The target was the acetyltransferase YpeA from the Terrabacteria group: MSLEIRTFLAADHEAALALWNRCEGIGLSAADSSCAIRQFLERNPQTCFVAEEDGQIIGTVLGGNDGRRGYLYHLAVDPGQRKRGIGKLLVDACLDAMKEIGIQKCHLMVIDSNLSGQAFWEHAGWQRRQDIVLMSKDVVYVKEAGKC

The starting design was a 64-residue minibinder: SERNRLAERIEREAVRLLRKRGGLSREQRRRFYWLLAMAMRALRRGNLRDFERYFREAMEVLAQ

Backbone model:
Amino acid sequence: MSLEIRTFLAADHEAALALWNRCEGIGLSAADSSCAIRQFLERNPQTCFVAEEDGQIIGTVLGGNDGRRGYLYHLAVDPGQRKRGIGKLLVDACLDAMKEIGIQKCHLMVIDSNLSGQAFWEHAGWQRRQDIVLMSKDVVYVKEAGKC
Amino acid sequence: SERNRLAERIEREAVRLLRKRGGLSREQRRRFYWLLAMAMRALRRGNLRDFERYFREAMEVLAQ
């Protein structure tokens, strides 16, 4: 089967996680558990995609939004499949979908030491912001057994 | 949960049917995956009416 960009399905989680573990620059956390990813897909059914070829997941992008701005997470391409334009195809699919749901601007975060990632985004026409900083704080989360 | 396990089963079988069908355009396949995702989302939420509607639409793509 030729390369296909298609909707990220909940059943793709195991393969996606394996891919993310192989990708430098992808930070994994409890937000990447099967339950957490399923919840993300439920909230963002139109903006998450995989790249699939010969039954294998070789790329991902998770697109989310807060009703105002879009956010990209986990743009990942199998290291052995790079330089085929797969990253661009995934980003284009995600941004096209963002446009369809009324999102006009999208953000992402790149680790400051990830120079190749930063170069990729700049070449893809994304603007580096120097007028804002990211502030983070942990929020206490109560898990309910069996909910996911 | 039991509903999530059921949804996973249905999702896998639906994808198997798409792969076995063959001969669909890229746009038809994209529509199928999107409809399937919406159907599974509805099923996980207990919205059986929406599940039935989206799933039927996904199966109609396979019948083209």

The site spanned the target's N-terminal stretch through A11, its helix bearing R38 and E42, the loop at P45 and Q46, and strand residue E52. The binder met it with helices 1 and 2. All structures and binding effects here were computational predictions, with no experimental measurement behind them. Each variant was built on and compared with the reference, the best design up to that point. Mutations always refer to the binder.

## Variant 1: positions 29, 30 and 34

With R29→K, R30→M and W34→H, the design ranked far lower. In helix 2, R29 had formed a salt bridge with target E4, W34 had rested against target Q46, and R30 had lacked a steady partner. The variant could not be placed reliably on the target, which left the cause unclear.

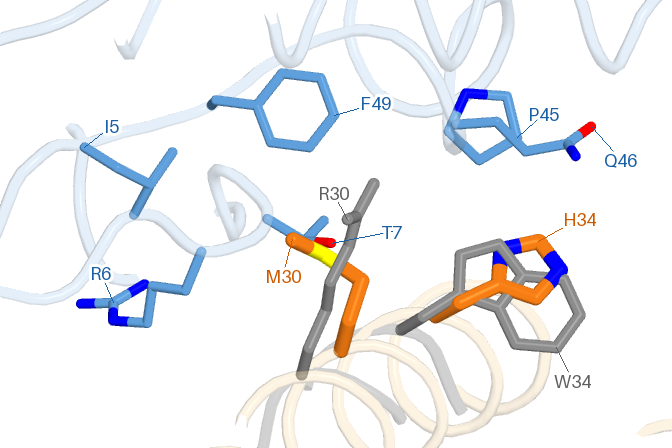
W34→H and R30→M near target I5, R6, P45 and Q46, with old side chains gray, new ones orange and target residues blue. These views use one predicted model apiece and draw its polar contacts as dashes; the text goes by what most predictions agree on, which may be fewer bonds.

## Variant 2: positions 8, 12 and 34

E8→Y, R12→V and W34→F made predicted binding much stronger. In helix 1, E8 had only grazed target R38, whereas Y8 lay against target A11, which V12 also brushed. F34 kept the contact with target Q46, and binder E11 gained a hydrogen bond to the backbone of target A10. Less charged surroundings may have suited the small, nonpolar A11, though no mutation was tested alone. This became the reference.

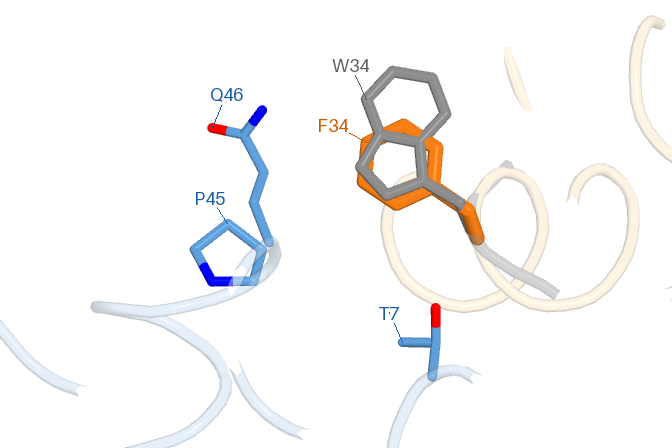
W34→F beside target T7, P45 and Q46.

## Variant 3: positions 4, 29 and 41

The combination of N4→Q, R29→K and R41→I was predicted to bind more weakly. Q4 traded a hydrogen bond to the backbone of target K147 for one to target R38, and K29 preserved the salt bridge. I41 still touched target E42 but lost arginine's hydrogen bond to that backbone and its contact with target P45, plausibly a cost of a short side chain with no donor. Hydrogen bonds from binder E11 to target A10 and binder R26 to target S2 also disappeared.

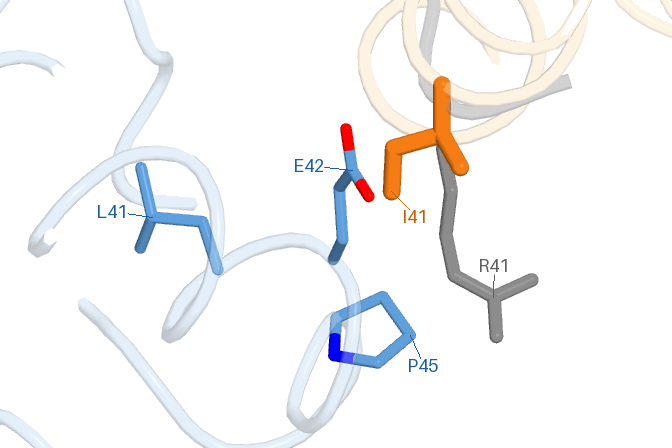
R41→I beside target L41, E42 and P45.

## Variant 4: positions 4 and 8

N4→Q together with Y8→F ranked lower. Q4 again bonded to target R38 instead of K147, while F8 stayed against target A11. Either the longer amide or the missing hydroxyl could have been responsible; the contacts did not settle it.

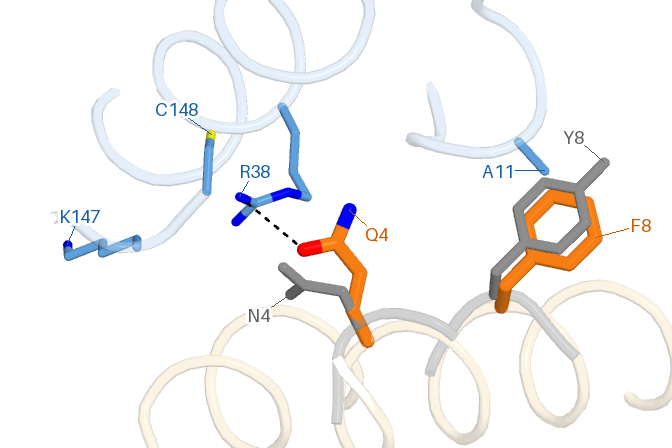
N4→Q and Y8→F with target A11, R38 and K147.

## Variant 5: positions 4, 10 and 48

N4→I, I10→V and L48→E gave a design predicted to bind more tightly. I4 remained against target R38, whose long aliphatic stem can accommodate a nonpolar neighbor. Hydrogen bonds from position 4 to target K147 and from binder R26 to target S2 were lost, so neither seemed essential. Position 10 and helix 3 position 48 made no steady target contact before or after, leaving the gain largely unexplained. All three mutations were carried forward.

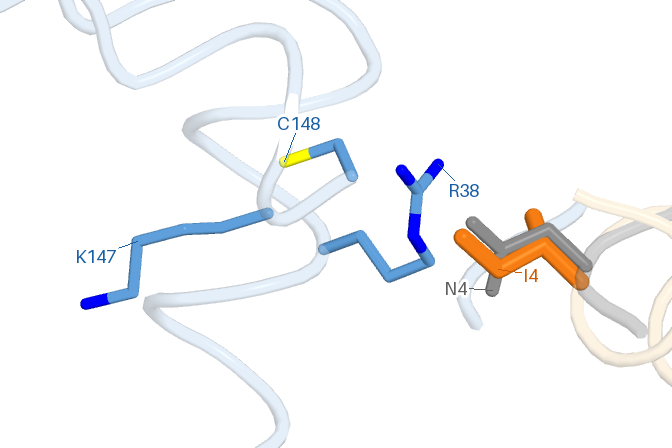
N4→I near target R38, K147 and C148.

## Variant 6: positions 11, 12 and 41

Predicted binding was far weaker after E11→M, V12→L and R41→K, and no dependable complex emerged. E11 had touched target L9 and accepted hydrogen bonds from the backbone of target A10 and A11. Methionine is a poor substitute for a carboxylate there, although enlarging V12 or altering R41's hold on target E42 may also have mattered.

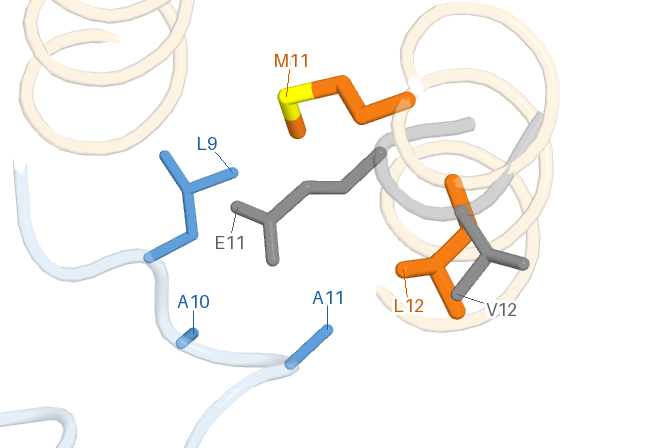
E11→M and V12→L, laid onto the earlier design's pose, beside target L9, A10 and A11.

## Variant 7: positions 30 and 44

The pair R30→Q and R44→I was computed to be unfavorable. Q30 turned a faint contact with target I5 into a backbone hydrogen bond. However, R44 had leaned on target R38 and formed a salt bridge with target E42, and I44 only skimmed both. Losing that charge pair probably outweighed the new bond.

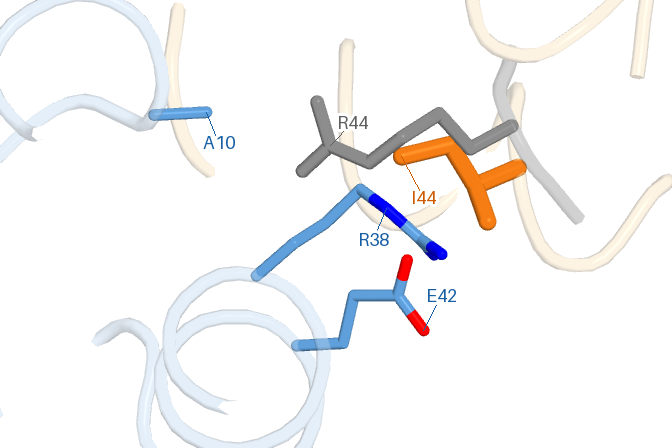
R44→I near target A10, R38 and E42.

## Variant 8: positions 5 and 40

With R5→E and M40→A, the design ranked higher and became the reference. Neither position had a steady target contact before or after, though binder E11 now also nestled against target A11. An indirect effect on the helices or on overall charge was possible, but the contacts offered little explanation.

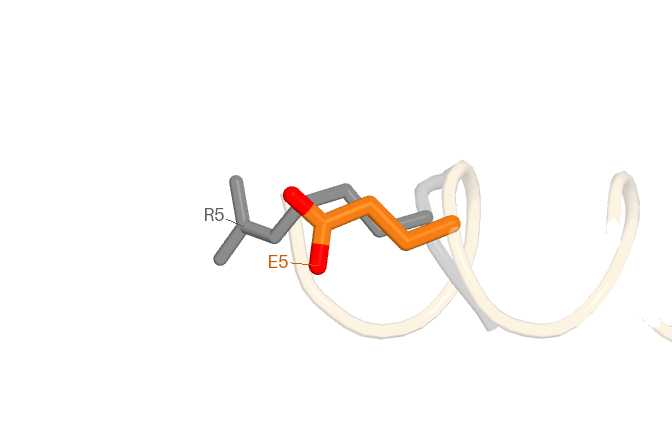
R5→E, with no target residue close enough to be drawn.

## Variant 9: positions 4, 8 and 34

I4→E, Y8→E and F34→Y were computed to be strongly unfavorable as a set. The old residues had rested against target R38, A11 and Q46, respectively, and the variant's placement was too uncertain to read new contacts. All three mutations added polarity, which may have disrupted these close-fitting surfaces.

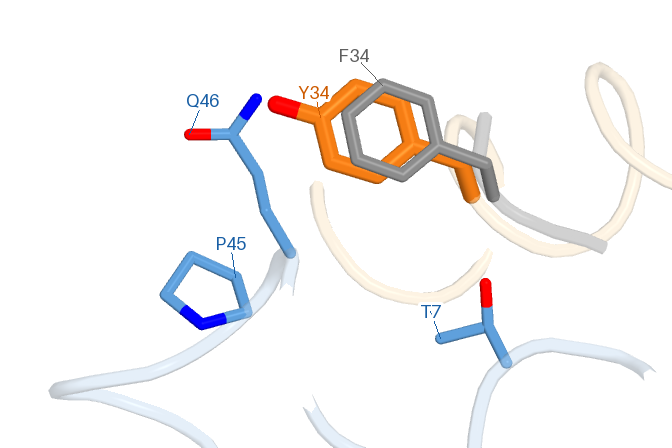
F34→Y beside target T7, P45 and Q46.

## Variant 10: positions 4, 11 and 37

The variant carrying I4→M, E11→S and A37→R ranked far lower, with no trustworthy binding position. I4 had lain against target R38. Serine was probably too short to reach the backbone that E11 had bonded to, and arginine may have crowded the space where A37 just met target T7 and L9.

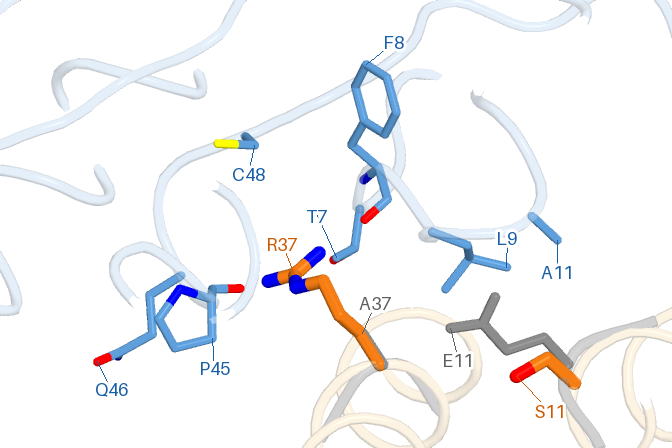
E11→S and A37→R, laid onto the earlier design's pose, near target T7, L9, A11 and P45.

## Variant 11: positions 19 and 29

R19→K and R29→S left predicted binding about the same. K19 kept the salt bridge with target E52 and no longer sat close to the like-charged target R6. S29 replaced the salt bridge to target E4 with a hydrogen bond. Both sites seemed tolerant of another polar partner, unless the effects canceled. The reference stayed unchanged.

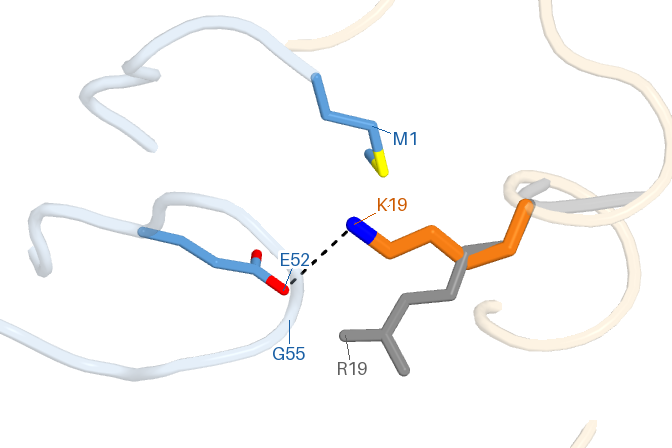
R19→K near target M1, E52 and G55.

## Variant 12: positions 6 and 8

Predicted binding weakened with L6→E and Y8→A. Position 6 had no steady target contact in either form. A8 no longer reached target A11, and binder E11 lost its contact with target L9. The aromatic ring may therefore have both covered the target and steadied its neighbor, though L6→E could have affected the binder's fold.

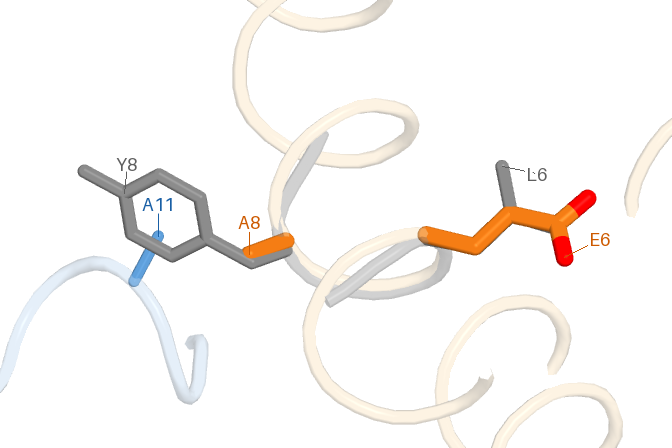
Y8→A and L6→E, with target A11.

## Variant 13: positions 26 and 44

R26→H plus R44→P was predicted to bind much more weakly. Position 26 merely shifted its faint contact from target S2 and L3 to target E4. P44 lost the contact with target R38 and the salt bridge with target E42, and binder E11 sat less snugly against target A11. Proline also lacks the backbone NH that a helix needs, so it may have distorted helix 2.

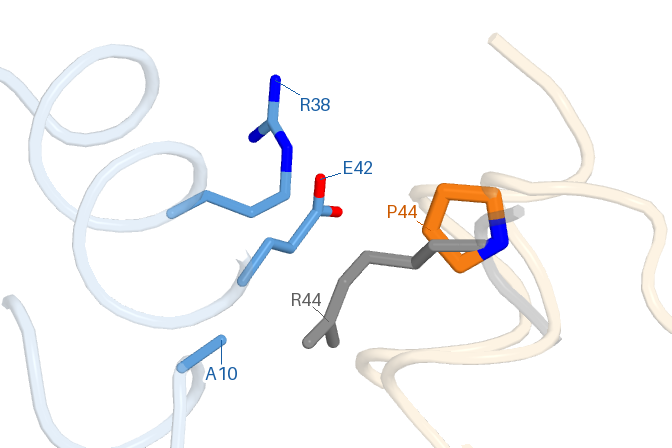
R44→P near target A10, R38 and E42.

## Variant 14: positions 4 and 26

The ranking was essentially unchanged by I4→T and R26→M, and neither was retained. T4, branched like isoleucine, stayed against target R38. M26 settled against target E4 in place of arginine's slight contacts, and binder R30 gained a hydrogen bond to the backbone of target I5. These additions brought no evident net benefit.

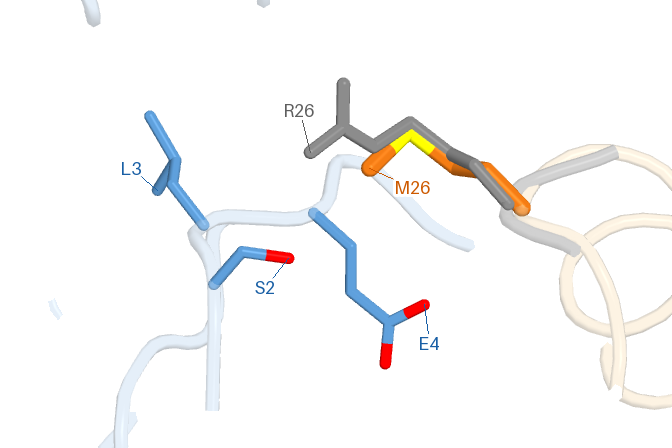
R26→M beside target S2, L3 and E4.

## Variant 15: positions 11, 19 and 29

After E11→D, R19→E and R29→K, predicted binding was far weaker, and the complex could not be modeled with confidence. Aspartate shortened the carboxylate's reach toward target A10 and A11, while E19 put a negative charge where arginine had paired with target E52. Both were likelier causes than K29, which had kept its salt bridge in variant 3.

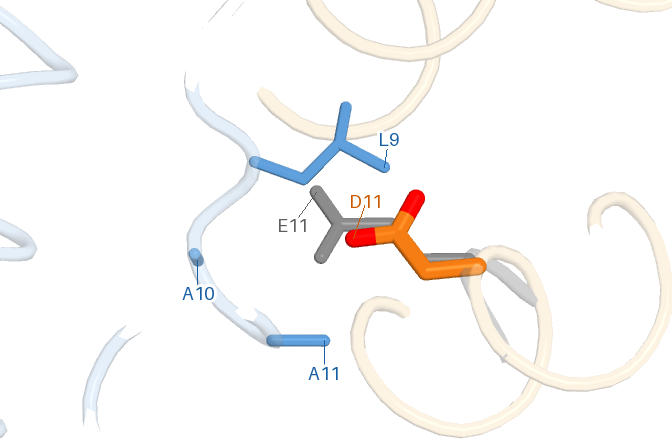
E11→D, laid onto the earlier design's pose, beside target L9, A10 and A11.

## Variant 16: positions 11, 12 and 33

E11→D, V12→K and Y33→F ranked far lower. D11 kept its contact and backbone hydrogen bond with target A11 but lost target L9 and A10. K12 brushed target A11 as valine had, and F33 preserved tyrosine's contacts with target R6 and L9. Binder R41 also slipped off target P45, while R44 gained contact with target E42. The shorter acid was the clearest suspect, though it was not tested alone.

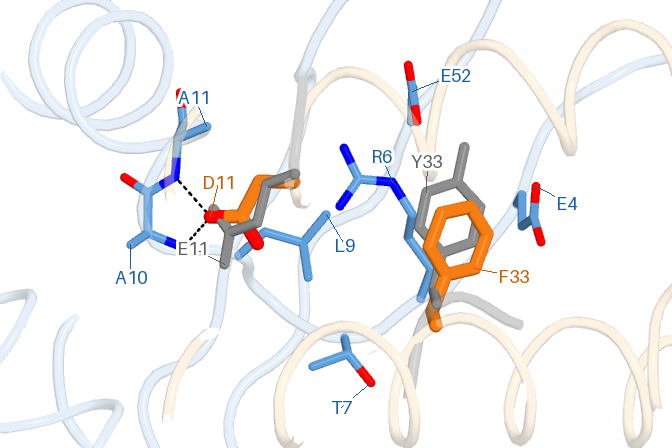
E11→D and Y33→F near target R6, L9, A10 and A11.

## What the target wanted

The best design was variant 8, which ranked far higher than the start and had a confidently modeled interface. It carried N4→I, R5→E, E8→Y, I10→V, R12→V, W34→F, M40→A and L48→E.

Its sequence was: SERIELAYRVEVEAVRLLRKRGGLSREQRRRFYFLLAMAARALRRGNERDFERYFREAMEVLAQ

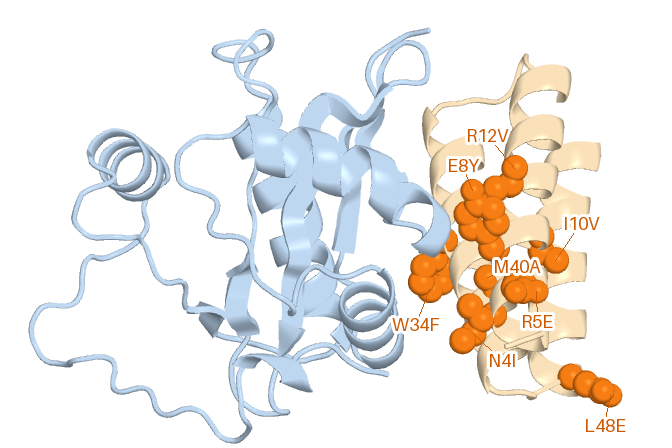
The whole final complex, with the target pale blue, the binder pale orange and side chains that differ from the start as orange spheres.

Because mutations came in groups, the preferences at single positions remained inferences. On helix 1, the predictions favored glutamate at 11, long enough to hydrogen-bond to the backbone of target A10 and A11; every variant replacing it ranked far lower. They also favored tyrosine at 8 against target A11, valine at 12, and isoleucine or threonine at 4 against target R38.

On helix 2, the favored design placed Y33 against target R6 and L9, F34 against target Q46, and the untested M38 against target P45. R41 held the backbone of target E42, while R44 and the untested R45 paired with its charge. There appeared to be more freedom toward target E52, where arginine or lysine served at 19, and target E4, where arginine or serine served at 29.

The predictions argued against shortening or neutralizing E11, removing the ring at 8, and replacing R41 or R44, especially with a proline at 44. Variants with an acid at 19, a bulky residue at 37, or histidine or tyrosine at 34 also ranked far lower, although other mutations could have shared the blame.